# A minibinder for a bacterial S24 family peptidase

An exposed phenylalanine sits on one strand of the target, a bacterial S24 family peptidase, and the starting 63-residue minibinder gathers hydrophobic side chains around it. Every structure and binding effect described here is calculated, with no experiment behind it.

Target sequence: MLKVVSIKAQAGLVGFESPAKEYTELGLDLDALLIDKPSATFIALAQGHSMVRDGIFDGDLLIISRAEPITDMCICVANLNGVFICKRVDKRNRCLVAGSDDIAPYFLKEGDDFQIEGVVIRSIRLHKPLAHLVC

Starting binder: SNSFSMEVTILDSNLIRFLFYRYGKKDEEIEKEAKKLLKKNSGKSFREIFKIMKKFFKEKLGV

A model of the two together, with the target as the first chain:
């Protein structure tokens, strides 16, 4: 496992002096950076535009934690009647709230098969496609 | 259905872990079979794949 190690240099007015340099090959460990509890975490691809006011856009990756407490108005991934969706959960009013002005809240009904699968803790904007992304 | 809802697709590498977490304990032989099944169905929609994989896990884990 490679760690990102910052090399600190003490600079005087004109120079850098380091009697012992710690050099490691610079590597990125995004799992360790972004995920606290990997066994309780899953990654998903977001599709659609209903969460743009929450800063989640079509094509973003979502990091979802099953260990994170479900609090009022948190952003969740849920299964509603067989479909995985991303919404805020209004626990007080028992409805799902979109991050868009044009979409009315969805009020949970008797007979809905609804299950919160986890809390969205991070999103990752992909400005270029990932060649190895498999859905 | 809500046509403007943001839909979510669980990435293949995470789907098996997600299903073990939900339906039972990790088992090396079931995981191996699950990976083959997932690969066999790689051209299908996520909704179809999820239904297939959910059924497989429930059957293998006795749920």

That phenylalanine is the target's Phe84. The binder's only strand makes backbone hydrogen bonds with it and with the target's Leu45 and Gln47, while the binder's first helix lies over the target's Phe42 and Arg66. Mutations are always in the binder, and the contact partners named are the target's. The starting binder is the initial working design.

## Design 1

The mutations are arginine 22 to tyrosine, in the first helix, and arginine 47 to leucine, in the third. The former arginine salt-bridges Glu117 and rests against Gln115, near the like-charged Arg66; the latter contacts Val83. The pair is predicted to be damaging. No reliable pose emerges. Losing the salt bridge may matter, but the two effects cannot be separated.

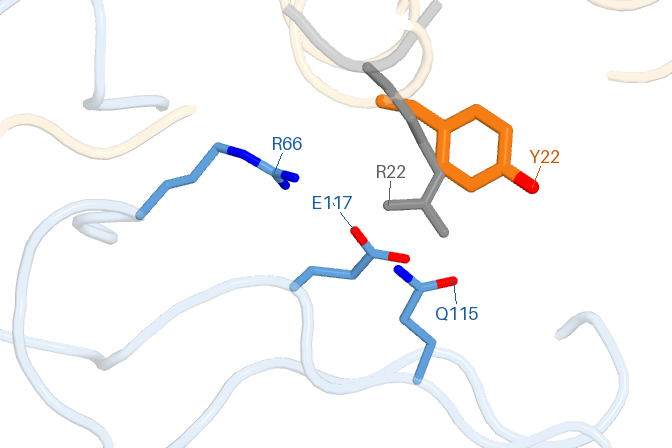
Arginine 22 (gray) to tyrosine (orange), overlaid on the earlier pose, with the target's Arg66, Gln115 and Glu117 in blue. These views use one predicted model apiece and draw its polar contacts as dashes; only those that persist from model to model count as bonds in the text.

## Design 2

Aspartate 12 to valine, in the first helix, accompanies phenylalanine 46 to isoleucine, in the third. The aspartate grazes Val134 and Cys135, and the phenylalanine lies against Phe84. This design is expected to be a weaker binder. Its placement is uncertain; lost aromatic packing or a β-branched residue in the helix could be responsible.

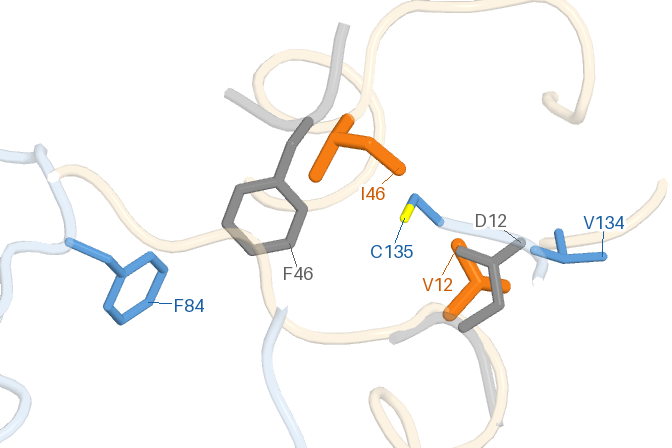
Phenylalanine 46 to isoleucine and aspartate 12 to valine, with the target's Phe84, Val134 and Cys135.

## Design 3

Here the mutations are serine 5 to aspartate, in the opening loop, and arginine 17 to glutamine, in the first helix. The serine brushes Gln47, Ser50, Ile85 and Lys87, while the arginine hydrogen-bonds to the backbone of Pro38 and Thr41. Both together are predicted to be tolerated, without gain. The aspartate settles against Ser50 and the glutamine loses the hydrogen bonds, which suggests they are dispensable or compensated.

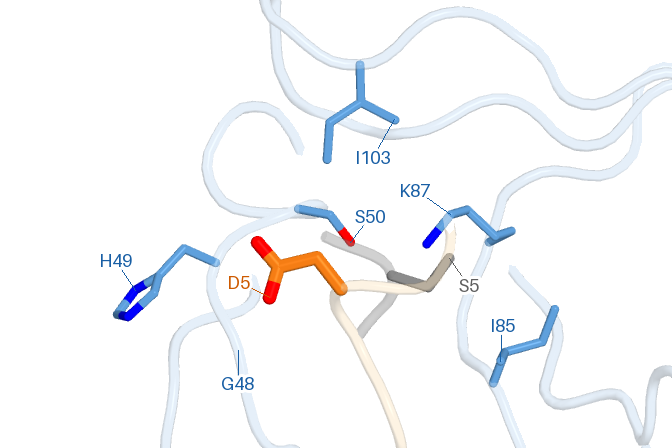
Serine 5 to aspartate, near the target's Ser50, Ile85 and Lys87.

## Design 4

Aspartate 12 to alanine trims a side chain that only skims Val134 and Cys135. Predicted binding is about unchanged. The pose is uncertain, but removing the negative charge seems insufficient to help.

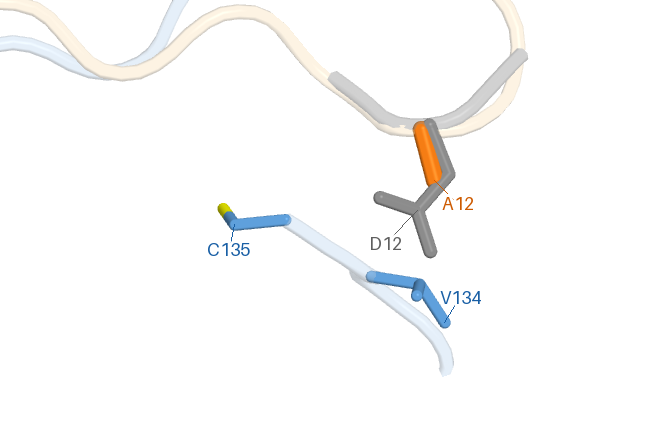
Aspartate 12 to alanine, beside the target's Val134 and Cys135.

## Design 5

Threonine 9 to proline alters a strand residue that pairs with the Leu45 backbone and touches Cys135. The mutation is predicted to diminish binding. No dependable pose results. Proline has no amide hydrogen to donate, so it probably disrupts the strand pairing.

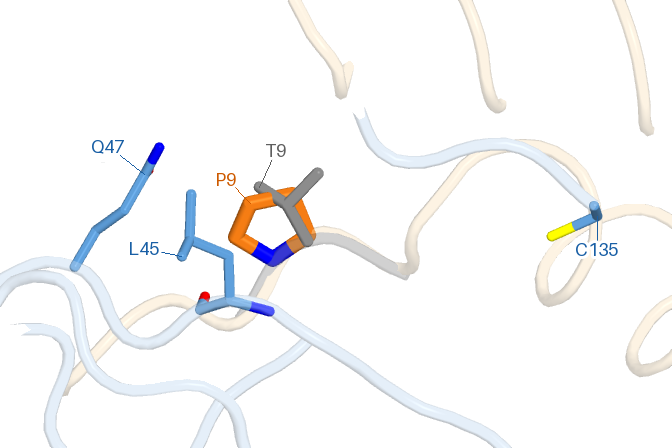
Threonine 9 to proline, with the target's Leu45, Gln47 and Cys135.

## Design 6

Phenylalanine 18 to glutamine replaces a first-helix ring nestled among Phe42, Arg66, Phe84 and Glu117. The prediction is that this is harmful. The binder cannot be placed with confidence, and a flexible polar side chain is likely a poor cover for this partly aromatic patch.

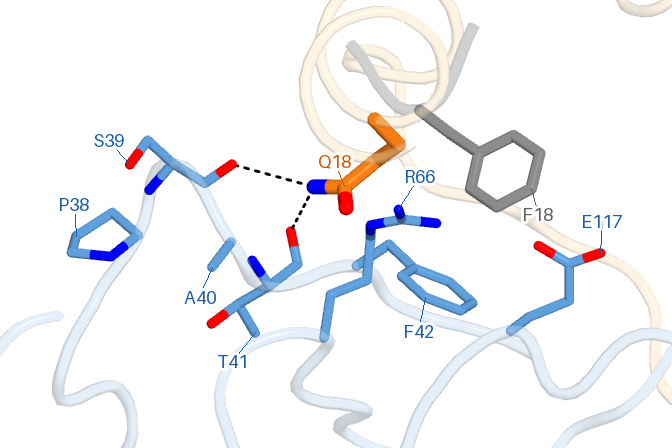
Phenylalanine 18 to glutamine, near the target's Phe42, Arg66 and Glu117.

## Design 7

Aspartate 12 to methionine comes with phenylalanine 46 to histidine. The old residues sit loosely by Val134 and Cys135 and against Phe84, respectively. The combination is predicted to be harmless, though no better. Methionine packs against Val134 and Cys135 and makes a backbone hydrogen bond with Val134, while histidine contacts Cys135 instead of Phe84. A gain and a loss may be cancelling.

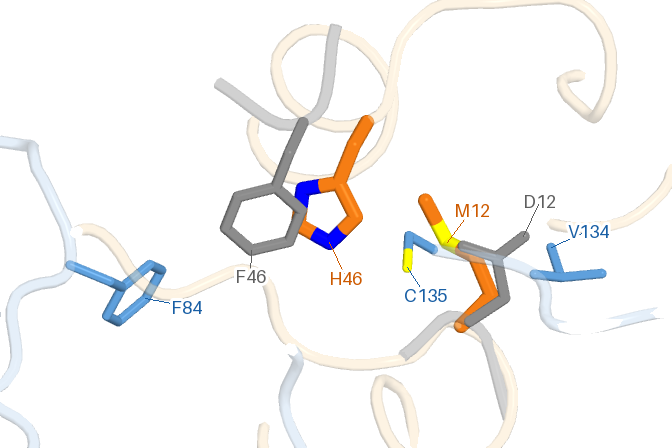
Aspartate 12 to methionine and phenylalanine 46 to histidine, with the target's Phe84, Val134 and Cys135.

## Design 8

Phenylalanine 4 to methionine changes a loop residue whose backbone hydrogen-bonds to Ser50. It is predicted to be neutral. Methionine keeps that bond and reaches Ile103, a contact apparently worth little.

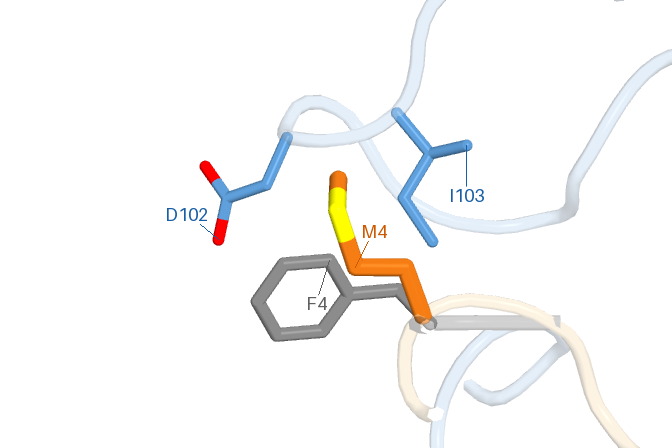
Phenylalanine 4 to methionine, by the target's Asp102 and Ile103.

## Design 9

Phenylalanine 4 to isoleucine puts a branched side chain on the same Ser50-bonded residue. The design is expected to bind about as well as before. Isoleucine loses the bond and only brushes Ser50, Lys87 and Ile103, so this loop position seems forgiving.

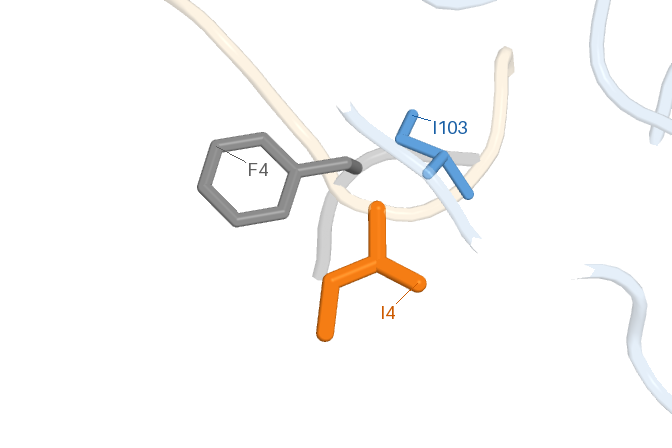
Phenylalanine 4 to isoleucine, by the target's Ile103.

## Design 10

Aspartate 12 to arginine reverses the charge of the residue grazing Val134 and Cys135. This is predicted to boost binding greatly, and it becomes the working design. Arginine packs along both residues, pairs its backbone with Val134 and hydrogen-bonds to the backbone of Cys135, where the target chain ends. Methionine made similar contacts apart from that last bond, so length combined with a positive, hydrogen-donating tip may be what counts.

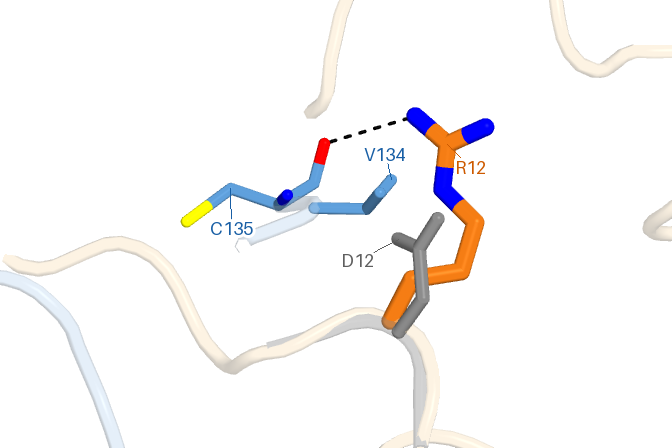
Aspartate 12 to arginine, with the target's Val134 and Cys135.

## Design 11

Arginine 47 to glutamine shortens a side chain now only just in reach of Val83. It is predicted to be tolerated, with no benefit. Glutamine makes no lasting contact, implying that this position is peripheral.

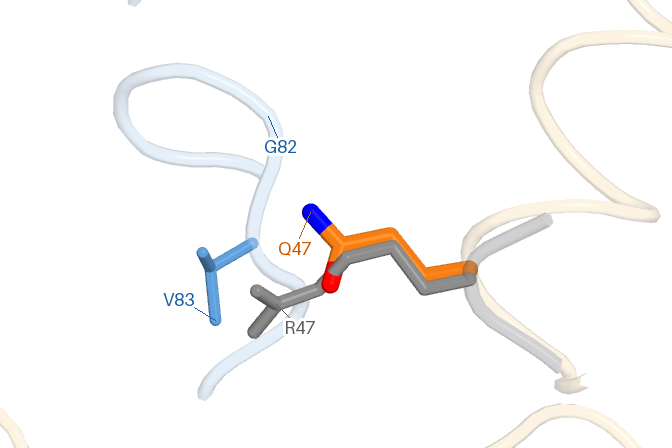
Arginine 47 to glutamine, near the target's Gly82 and Val83.

## Design 12

Phenylalanine 18 to isoleucine is paired with arginine 22 to serine. The ring touches Phe42, Arg66, Phe84 and Glu117; the arginine contacts Gln115 and salt-bridges Glu117. A weaker binder is expected. Isoleucine packs only against Phe42 and Arg66, and serine trades the salt bridge for a hydrogen bond to Arg66. Either loss could explain the result.

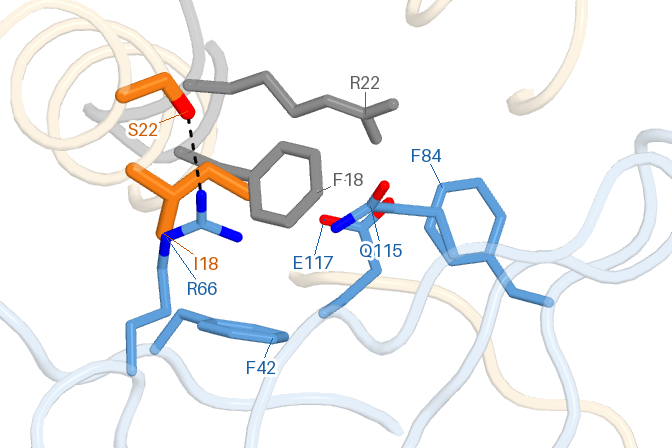
Phenylalanine 18 to isoleucine and arginine 22 to serine, with the target's Phe42, Arg66, Phe84 and Glu117.

## Design 13

Arginine 12 to glycine removes the side chain lying along Val134 and Cys135. It is predicted to be severely damaging. No trustworthy pose remains, consistent with the arginine anchoring the target's tail; glycine may also loosen the helix.

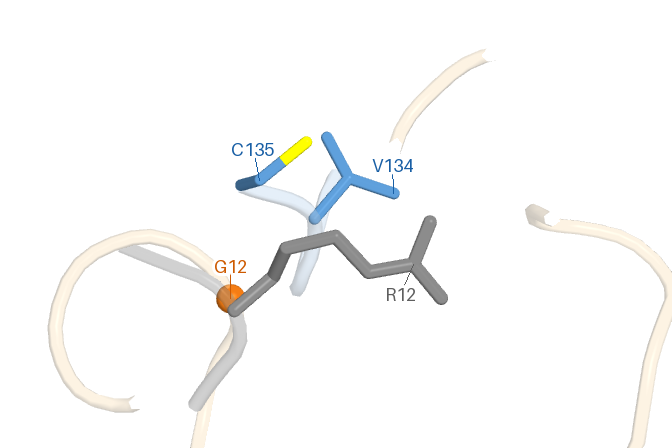
Arginine 12 to glycine, beside the target's Val134 and Cys135.

## Design 14

Serine 5 to aspartate returns alone, with the serine still lightly touching Gln47, Ser50, Ile85 and Lys87. The predicted effect is negligible. Aspartate meets Gly48 and Ser50 and hydrogen-bonds to the His49 backbone, but neighboring contacts shift too, perhaps leaving no net gain.

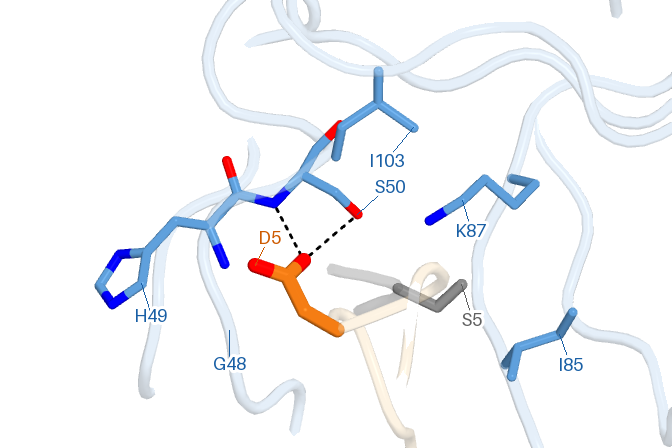
Serine 5 to aspartate, among the target's Gly48, His49, Ser50 and Lys87.

## Design 15

Threonine 9 to serine takes a methyl group from the strand residue that pairs with Leu45 and touches Cys135. The mutation is predicted to be advantageous and is carried forward. Serine keeps both interactions, and the binder's Phe46 now reaches Cys135. The smaller side chain may make room, though the contacts offer no firm explanation.

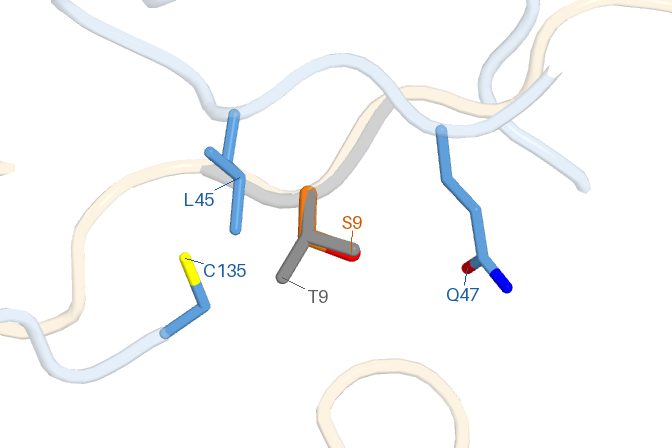
Threonine 9 to serine, with the target's Leu45, Gln47 and Cys135.

## Design 16

Asparagine 14 to glutamine lengthens a first-helix residue that rests on Phe42 and hydrogen-bonds to the Ile43 backbone. It is predicted to diminish binding. Glutamine retains both contacts and also packs against Ile43, so the contacts do not explain the loss. Its extra flexibility may carry a cost.

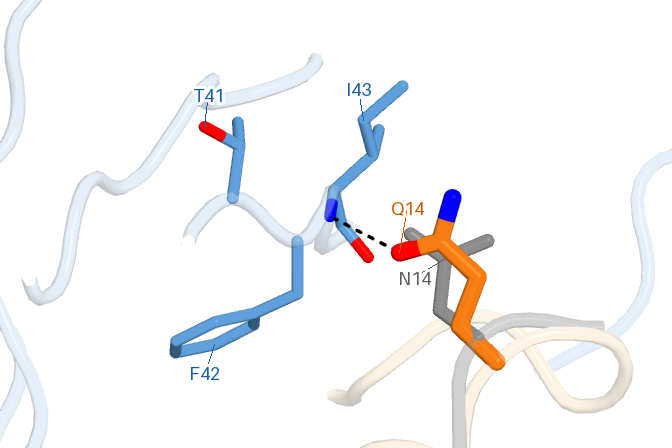
Asparagine 14 to glutamine, with the target's Thr41, Phe42 and Ile43.

## Design 17

Serine 5 to glycine joins leucine 19 to phenylalanine, in the first helix. The serine now touches Ile85 and hydrogen-bonds to Lys87; the leucine has no regular target contact. The pair is predicted to be helpful, and both enter the working design. Glycine skims Gln47, Ser50 and Ile103, while the binder's Phe4 gains Leu80, Tyr106 and a backbone bond to Lys87 in place of Ser50. The new phenylalanine stays off the target. A freer loop or better internal packing could be responsible, but neither mutation is tested alone.

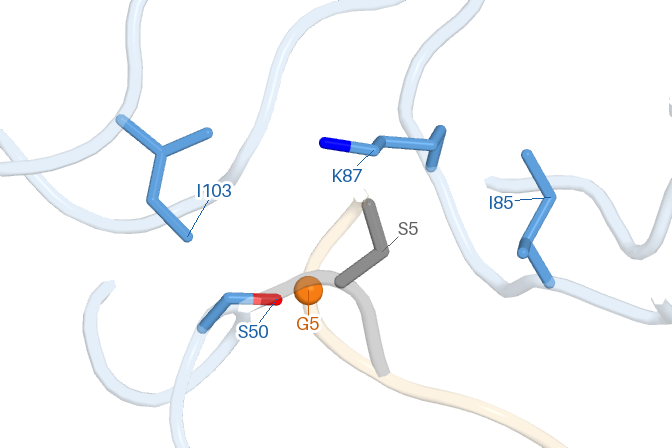
Serine 5 to glycine, near the target's Ser50, Ile85, Lys87 and Ile103.

## Design 18

Serine 3 to proline, in the opening loop, and glutamate 29 to lysine, in the second helix, replace residues with no persistent target contact. They are predicted to make little difference. The new residues also stay clear of the target, which probably explains why.

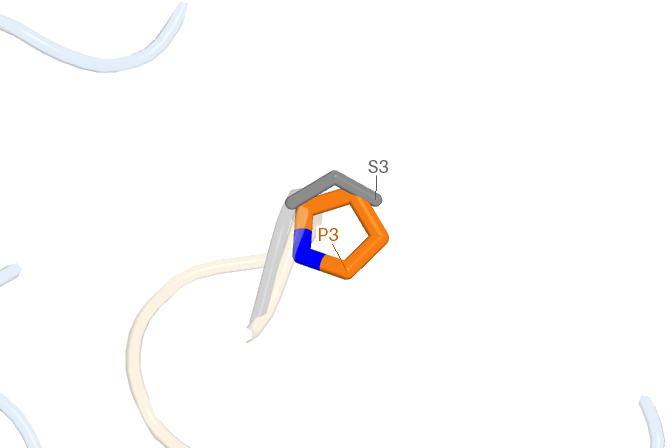
Serine 3 to proline, with no target residue close enough to draw.

## Design 19

Isoleucine 49 to valine shrinks a third-helix residue in faint contact with Cys135. It is predicted to be harmless but brings no gain. The contact disappears, and presumably contributed little.

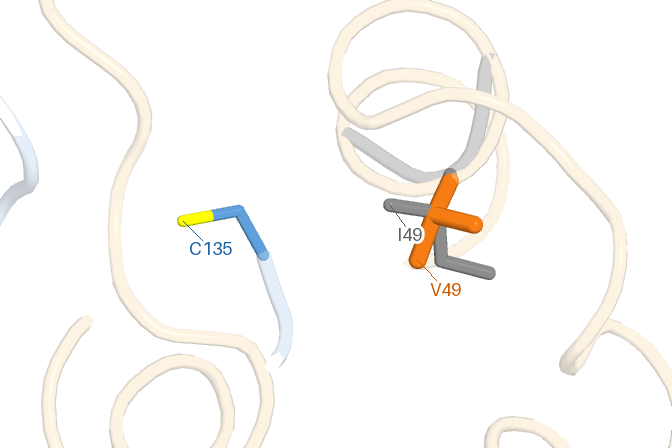
Isoleucine 49 to valine, near the target's Cys135.

## The final design

The best overall is design 17, which carries serine 5 to glycine, threonine 9 to serine, aspartate 12 to arginine and leucine 19 to phenylalanine. It is expected to be a much stronger binder than the start, and its interface is modelled with confidence.

Final binder: SNSFGMEVSILRSNLIRFFFYRYGKKDEEIEKEAKKLLKKNSGKSFREIFKIMKKFFKEKLGV

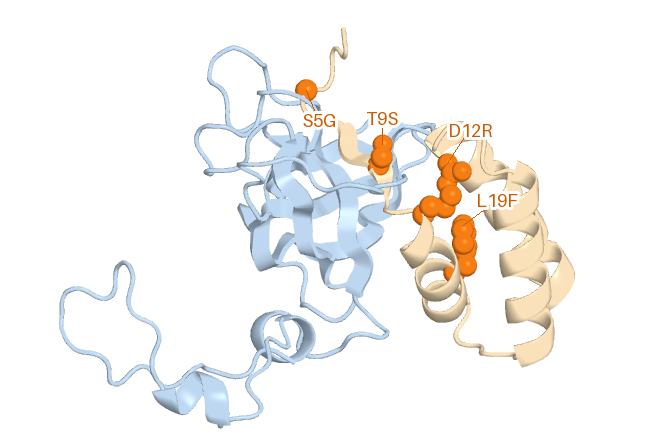
The final complex, with the target pale blue, the binder pale orange and the mutated side chains as orange spheres.

## What this target wants

The predictions favor a binder whose residues 6 to 11 pair backbones with the target's strands, with serine preferred to threonine at position 9. The binder's Met6, Val8, Ile10, Leu11 and Phe50 supply hydrophobic packing, much of it around the target's Phe84, although none was varied.

The largest predicted gain comes from arginine at position 12, holding the target's Val134 and Cys135. Further along that helix, the predictions favor a short amide at 14 to meet the Ile43 backbone and an aromatic ring at 18 over Phe42. Arginine at 22, facing Glu117, and glycine at 5 with phenylalanine at 19 are supported only by paired mutations. Binder positions 3, 4, 17, 29, 47 and 49 appear permissive.

The computed results argue against proline at strand position 9, glycine at 12, and glutamine at 14 or 18. They also suggest that an added contact alone is no assurance of a better design.